# Mutating a nanobody against an invasion associated locus B protein

The target is an invasion associated locus B family protein from Methylobacterium tardum.

Target sequence: MRLSFAASLALALLTPAAHAAEQLKDEAVTIGPWQVEATYKGQKFEHCVMSRETTDGMNVRFTRDADGLDLSMSSAKWKLGRGKSYPVELAAGTSVLKAEVAASGNGVSVPIKDDRFLKSLKLADSLEVRGEGSTIQVALDKSAAGLDRLESCYTKNLAPTETNPFVAPSKKP

Starting nanobody, numbered sequentially along the chain: EVQLVESGGGVVQPGGSLRLSCVASRIDYILLRVAWYRQTPGNQRDWLATIFMDGSTKYADSVKGRFTVSRDNAKNTVYLQMNSLRPEDTALYYCRDKVFDYWGQGTLVTVSS

The predicted pose of the binder on its target:
């Protein structure tokens, strides 16, 4: 009980100089069934990912990067056409969005650009991906907290260099 | 096995224009969701623009109004039109298909008098 409060306070205390930020880079954070983490190419930040695996071995990912939010799903069991797209309906609660998923061998992806649908992803119990003849169902338990953490993961990792108190501010491109 | 190929880079004066092209190395690969990036030495790759399969686009604030991304699906080609070029636009420019995470080798753009 008291250790939980101490851990929370420790997180609130940490606003060190930019030089210490690399020592404090996030480990993956677990929020219910979701893992939220930053992804790097070498030492350079690339994007943040919120992911889970379903009981039947499907991986579900929400990726947040500079151009917004992307939903992807993959399964080792799938063999999809390379460079193909498939019409689907995305349903979360009462919100339904017609979309095309892009196929990548054993996975599909689709950008989530509709703000109403993003809100529904936070509030609904499940996401359905309705294709011709079949429907994939993804549980959305804890998705609101997961998606909020995903956004803060992204914005935290874009912190400007001007947070370094030992260097004069520079013009940013 | 699949690589993207950028072309159209070169040297241009400030205020000038260039159009970059992005194609796939294999004729049977259809470009899906394509993003443009640029990189200067010692820095991260900066995202510039994305064109989605439905033809919609997004731009970084730094290039909005000057750069336009477009696609010609009959030619399976994505373009980056760069206008009002400035010396700070000098960089190596990359295209990326975000669905398969395929990258190009980059094409150099130099803006100088």
């Amino acid at each position: 009980m008291r250790l939980s409060f101490a851990a929370s306070l420790a997180l609130a205390l940490l606003t060190p100089a930019a030089h210490a930020a690399e020592q404090l880079k996030d480990e993956a954070v677990t929020i219910g069934p979701w893992q939220v983490e930053a992804t790097y190419k070498g030492q350079k930040f690339e994007h943040c990912v919120m992911s889970r695996e379903t009981t039947d071995g499907m991986n579900v990912r929400f990726t947040r990067d500079a151009d917004g939010l992307d939903l992807s799903m993959s399964s080792a069991k799938w063999k999809l056409g390379r460079g193909k797209s498939y019409p689907v309906e995305l349903a979360a609660g009462t919100s339904v969005l017609k979309a095309e998923v892009a196929a990548s061998g054993n996975g599909v992806s689709v950008p989530i650009k509709d703000d109403r649908f993003l809100k529904s992803l936070k509030l609904a119990d499940s996401l359905e991906v309705r294709g011709e003849g079949s429907t994939i169902q993804v549980a959305l338990d804890k998705s609101a907290a997961g998606l909020d953490r995903l956004e803060s993961c992204y914005t935290k990792n874009l912190a400007p260099t001007e947070t370094n108190p030992f260097v004069a501010p520079s013009k940013k491109p | 096995e699949v690589q993207l190929v950028e072309s159209g880079g070169g040297v241009v004066q400030p205020g000038g224009s260039l159009r970059l092209s992005c194609v796939a190395s294999r004729i049977d690969y259809i470009l899906l969701r394509v993003a443009w990036y640029r990189q200067t030495p010692g820095n991260q790759r900066d995202w510039l623009a994305t064109i989605f399969m439905d033809g919609s686009t997004k731009y970084a604030d730094s290039v909005k109004g000057r750069f336009t991304v477009s696609r010609d699906n009959a030619k399976n080609t994505v373009y980056l039109q760069m206008n009002s070029l400035r010396p700070e636009d000098t960089a190596l420019y990359y295209c990326r298909d975000k669905v398969f995470d395929y990258w190009g080798q980059g094409t150099l753009v130099t803006v100088s008098s």

All structures and binding effects described here are predicted by computation, and none has been measured.

## CDR3 and the target's Ser104 and Glu46

The first mutant, F100Y, ranks worse than the starting design, which remains the template. In the binder's CDR3, Phe100 rests against the target's Arg82, Ala103 and Ser104. Tyrosine adds only a hydroxyl, yet the mutant cannot be placed on the target with confidence. A polar group may be costly here, but without a reliable structure that is only an inference.

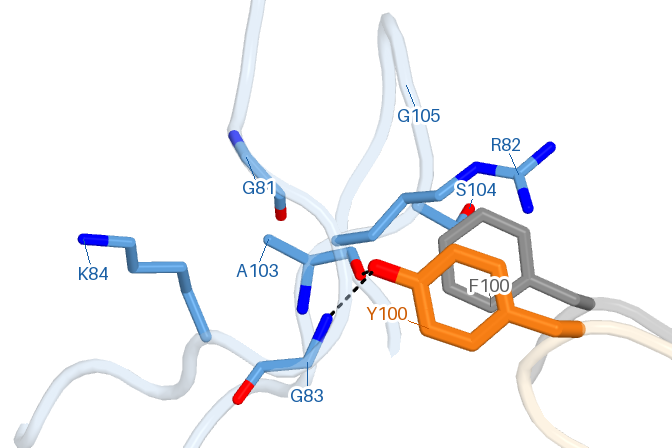
F100Y beside the target's Arg82, Ala103 and Ser104, with the old side chain in gray, the new one in orange and target residues in blue. Only one of the repeated predictions is pictured each time, with dashes for its possible hydrogen bonds; some don't hold up in repeat predictions, and the text doesn't count them.

R96L is also predicted to weaken binding, and it is dropped. The binder's Arg96, at the base of CDR3, only grazes the target's Glu46. Leucine removes a positive charge near that acid, but no dependable binding mode emerges, and so faint a contact does little to explain the result.

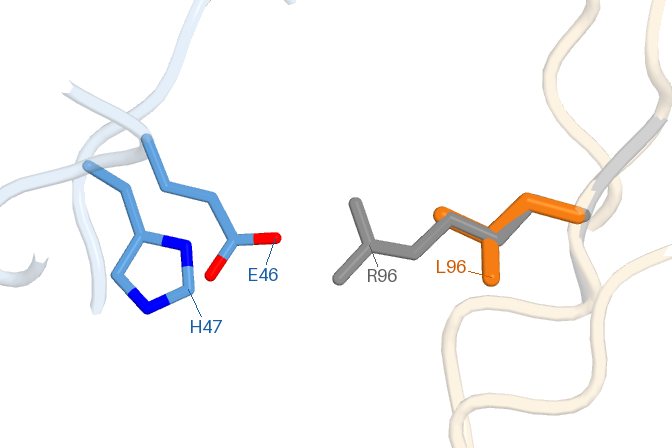
R96L laid onto the template's pose, near the target's Glu46 and His47.

## CDR1 and the target's Asp70

With R33Y, predicted binding is far stronger, and this mutant becomes the template. The binder's Arg33 forms a salt bridge with the target's Asp70. Tyr33 hydrogen-bonds to the same aspartate and also lies against both it and the target's Pro111. An exposed salt bridge often gives little net benefit because water solvates both charges well, so a ring that covers surface while keeping a polar contact is plausibly the better partner.

Other contacts shift too. The binder's Ile30 and Met53 meet the target's Gly83 and Pro111, respectively. Its Arg96 takes over a salt bridge to the target's Asp65 from Lys98, which also stops packing against the target's Asp67.

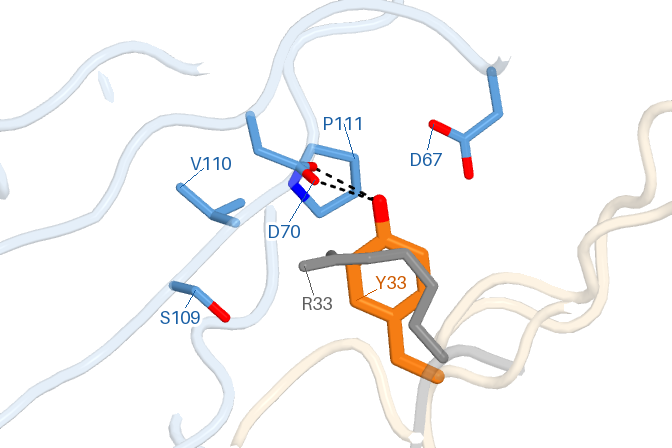
R33Y with the target's Asp67, Asp70 and Pro111.

## CDR3 along the target's Ala102 to Ser104 strand

V99W ranks worse than the new template, so valine stays. The binder's Val99 sits against the target's Ala102, and the much larger tryptophan finds no additional partner. The binder's Lys98 regains its salt bridge to the target's Asp65, so the contacts do not explain the loss. The extra bulk may simply be hard to accommodate.

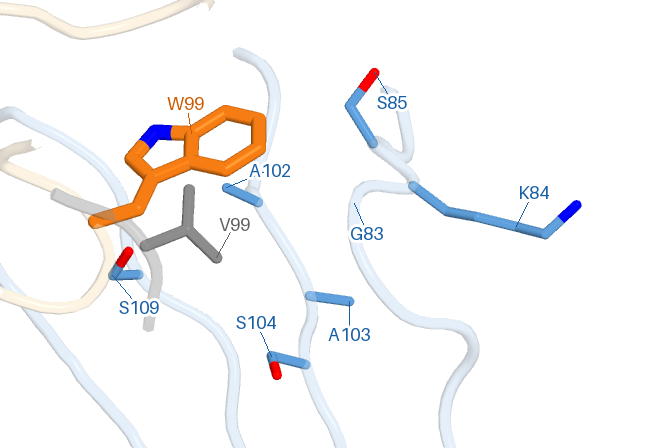
V99W among the target's Gly83 to Ser85 and Ala102 to Ser104.

F100V is predicted to strengthen binding and is carried forward. The binder's Phe100 leans on the target's Arg82 and Ser104, whereas Val100 only brushes Ser104. The gains appear elsewhere: the binder's Leu32 meets the target's Gly83, and in the framework, Tyr37 and the backbone of Gly42 hydrogen-bond to the target's Asp65 and Lys44, respectively. Removing the ring may let the whole nanobody settle more closely, which shows why a mutation should be judged across the entire interface.

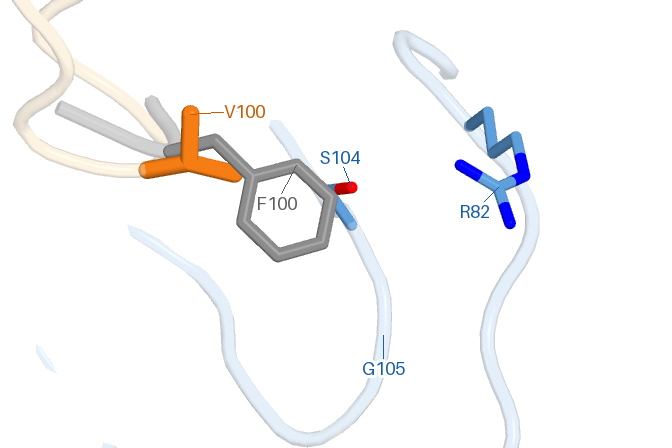
F100V near the target's Arg82, Ser104 and Gly105.

## CDR1 around the target's Arg82

Predicted binding is weaker with D28R, and the template keeps its aspartate. The binder's Asp28 forms a salt bridge with the target's Arg82, while Arg28 hardly reaches that residue. The likely cost is the exchange of an attractive pair for two positive charges.

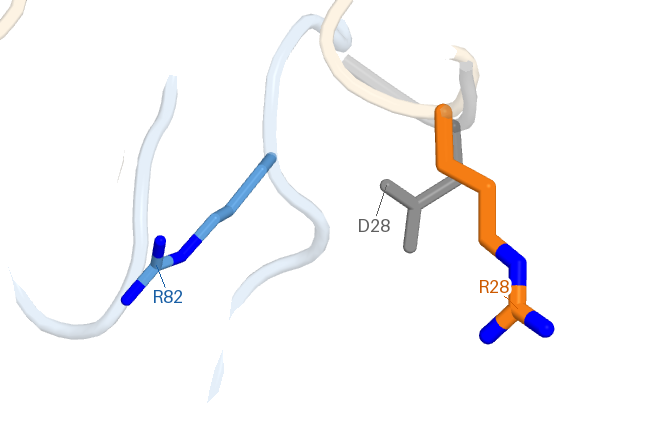
D28R beside the target's Arg82.

The double mutant R26D/I30G ranks better and becomes the template. The binder's Arg26 holds a positive charge close to the target's Arg82, and Asp26 turns that repulsion into a salt bridge, while the bridge from the binder's Asp28 is lost. Gly30 gives up the packing of Ile30 against the target's Gly83, and the binder's Leu32 gains contact with the target's Ser85. Charge matching is an appealing explanation, but neither mutation is tested alone, so the credit belongs to the pair.

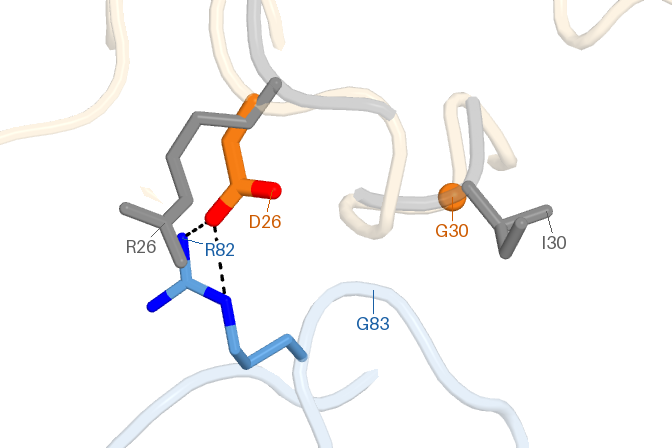
R26D/I30G with the target's Arg82 and Gly83.

G30T/V100N is predicted to weaken binding, and neither mutation is kept. Where the binder's Gly30 and Val100 make only glancing contact, Thr30 hydrogen-bonds to the backbone of the target's Arg82, and Asn100 to the backbone of its Ser104. However, the binder's Leu32 and Val99 lose their contacts with the target's Ser85 and Ala103, respectively. New hydrogen bonds must repay the cost of displacing water, and these may not cover both that and the lost packing.

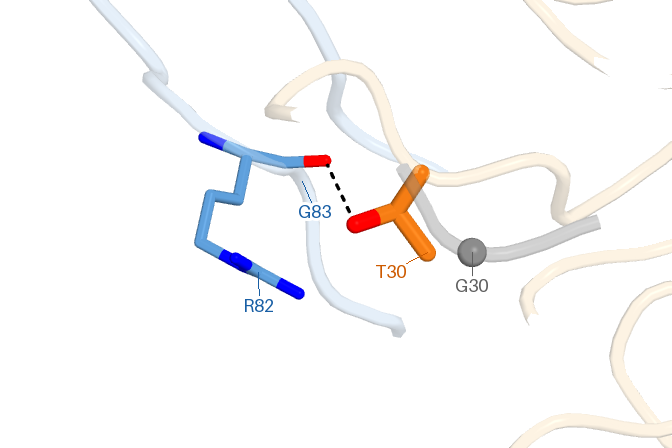
The G30T mutation of G30T/V100N, beside the target's Arg82 and Gly83.

G30T alone leaves predicted binding about the same, so the template retains Gly30. Threonine now rests against the target's Gly83 without the hydrogen bonds seen in the double mutant. This points to V100N, alone or in combination, as the source of the previous loss. Taken together, the tyrosine, valine and asparagine mutants suggest that binder position 100 prefers a small, nonpolar side chain.

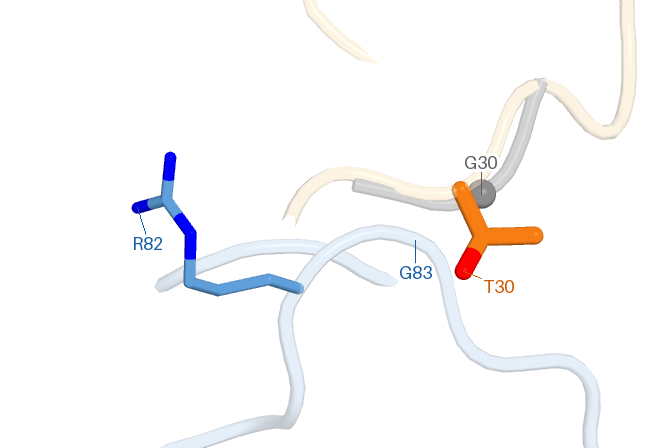
G30T next to the target's Arg82 and Gly83.

Y29K ranks worse and is set aside. The binder's Tyr29 spreads over the target's Arg82, Gly83 and Ser104, whereas Lys29 loses that packing and brings a like charge close to Arg82. The binder's Arg96 gains a hydrogen bond to the target's His47, but Leu32 and Val99 again part from the target's Ser85 and Ala103. An aromatic ring can lie against an arginine without repulsion, which probably makes tyrosine the better fit.

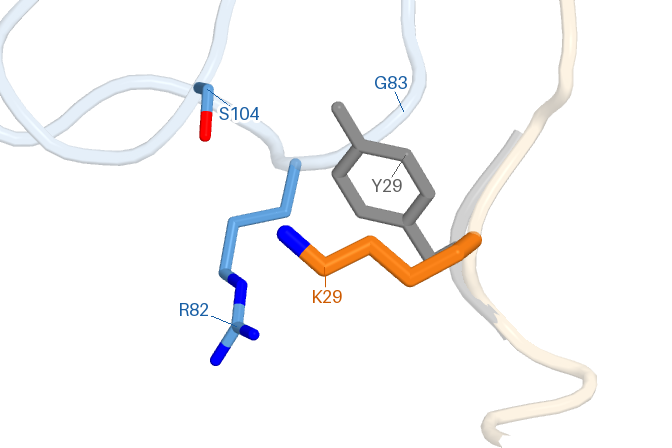
Y29K with the target's Arg82, Gly83 and Ser104.

## The surface between the target's Asp70 and Ser85

For D28R/Y33D, predicted binding is far weaker, and the template is unchanged. The binder's Asp28 by now only skims the target's Arg82, and Arg28 has no lasting contact. Asp33 loses the tyrosine's hydrogen bond and packing, and sets a negative charge beside the target's Asp70. The binder's Leu32 and Met53 also change partners. The contacts suggest that position 33 matters more, but D28R was unfavorable in an earlier template, and this mutant cannot separate the two.

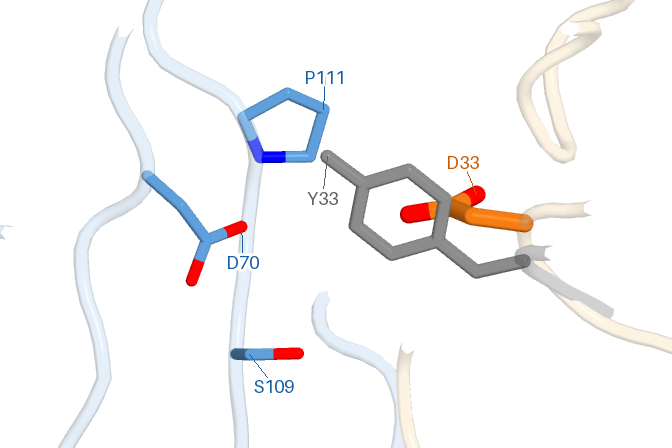
The Y33D mutation of D28R/Y33D, near the target's Asp70, Ser109 and Pro111.

L32F ranks worse than the template. The binder's Leu32 lies along the target's Gly83, Lys84 and Ser85. Phenylalanine keeps Gly83 and Lys84 but loses Ser85, and the binder's Val99 comes away from the target's Ala103. A flat, rigid ring seems to follow this strand less well than a branched aliphatic chain.

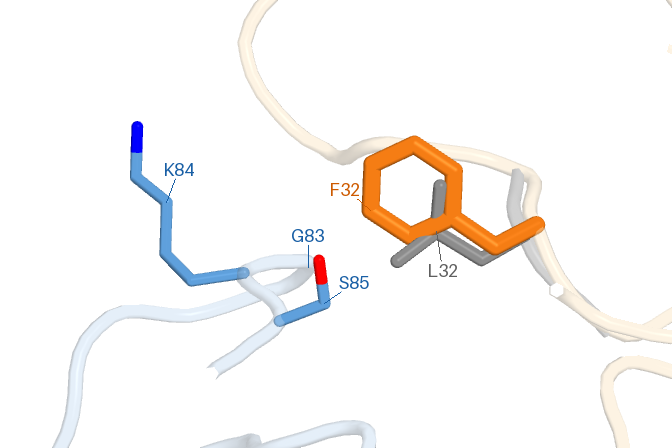
L32F at the target's Gly83, Lys84 and Ser85, with the template laid onto the mutant's pose.

L32Y is likewise predicted to weaken binding, so leucine stays. Tyr32 retains only the target's Gly83, while the binder's Met53 and Val99 lose the target's Pro111 and Ala103, respectively. Both aromatic mutants cover less of the strand than leucine does, suggesting that shape matters more here than added size.

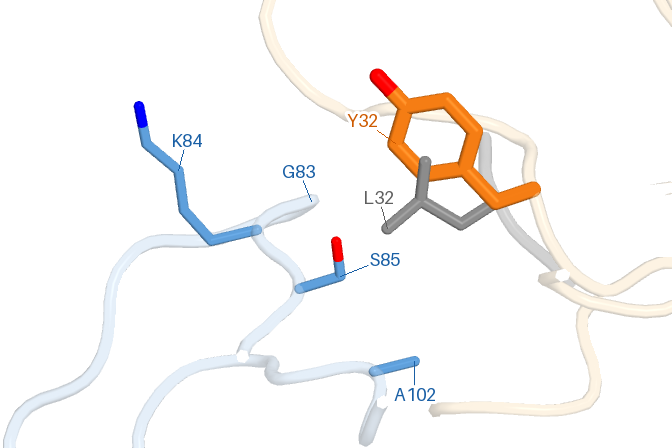
L32Y with the target's Gly83, Lys84, Ser85 and Ala102.

## CDR3 and the acidic patch around the target's Asp65

L32T/K98G ranks far worse and is discarded. In the template, Leu32 covers the target's Gly83 to Ser85, and Lys98 forms salt bridges with the target's Asp65, Asp67 and Asp70. The mutant has no trustworthy placement on the target. Threonine offers less nonpolar surface, and glycine removes the charge and may loosen CDR3, so either mutation or both could be responsible.

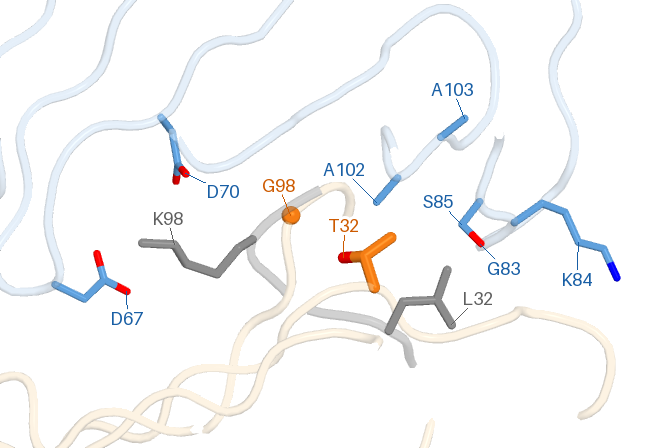
L32T/K98G laid onto the template's pose, near the target's Asp67, Asp70 and Gly83 to Ser85.

R96E is predicted to weaken binding greatly, and it is not kept. The binder's Arg96 pairs with the target's Asp65, whereas Glu96 finds no stable partner. The binder also loses the hydrogen bond from Gly42 to the target's Lys44 and the salt bridge from Lys98 to the target's Asp70, and its Asp101 comes close to the target's Glu46. Adding negative charge opposite an acidic surface probably unsettles the whole region.

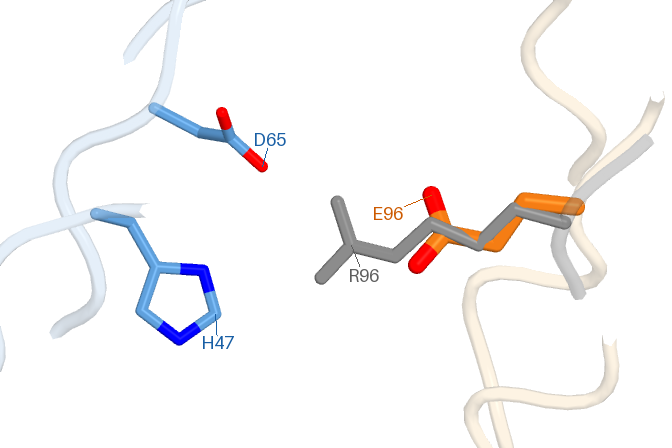
R96E near the target's His47 and Asp65.

With R96I, predicted binding is essentially unchanged, and the template keeps arginine. Ile96 makes no persistent contact, the binder's Lys98 again loses the target's Asp70, and its Asp101 again approaches the target's Glu46. This time, though, the binder's Asn43 gains a backbone hydrogen bond to the target's Lys44. The Arg96 salt bridge thus appears dispensable, which implicates the added negative charge in R96E. The contacts do not explain why leucine fared worse, although it was tried in a different template.

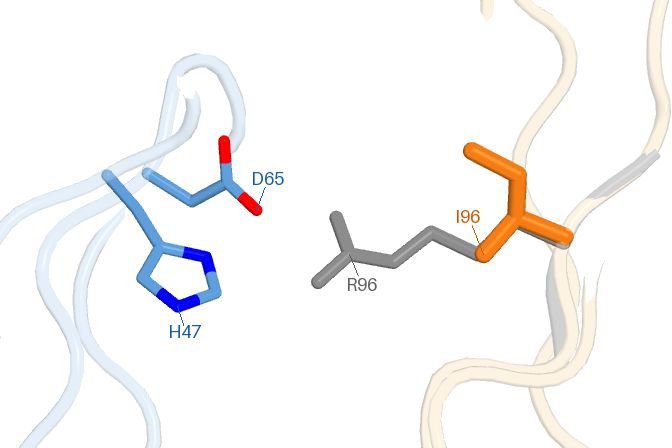
R96I near the target's His47 and Asp65.

## The whole interface

The best design overall is R26D/I30G/R33Y/F100V. It ranks far better than the starting nanobody, and its interface is predicted with confidence.

Final sequence: EVQLVESGGGVVQPGGSLRLSCVASDIDYGLLYVAWYRQTPGNQRDWLATIFMDGSTKYADSVKGRFTVSRDNAKNTVYLQMNSLRPEDTALYYCRDKVVDYWGQGTLVTVSS

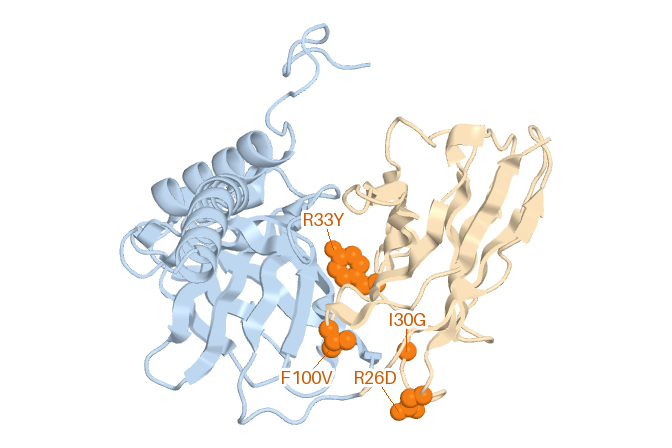
The final complex, with the target in pale blue, the binder in pale orange and the side chains that differ from the start as orange spheres.

Against this target, the predictions favor a CDR1 that matches both charge and shape. That means tyrosine at binder position 33 to hydrogen-bond with the target's Asp70 and cover Pro111, and leucine at 32 to follow the target's Gly83 to Ser85. Around the target's Arg82, they favor an aromatic ring at binder position 29 and an aspartate at 26 or 28, while position 30 accepts glycine or threonine.

In CDR3, the favored design has lysine at 98 facing the target's Asp65, Asp67 and Asp70, compact valines at 99 and 100, and arginine at 96, where isoleucine does about as well. The binder's Trp47, Thr50 and Lys58 also meet the target's Asp67, and its Phe52, Asp54 and Ser56 meet the target's Lys113, though no mutant tests these contacts.

The predictions argue against positive charge near the target's Arg82, negative charge at binder positions 33 or 96, aromatic rings at 32 or 99, and bulky or polar side chains at 100.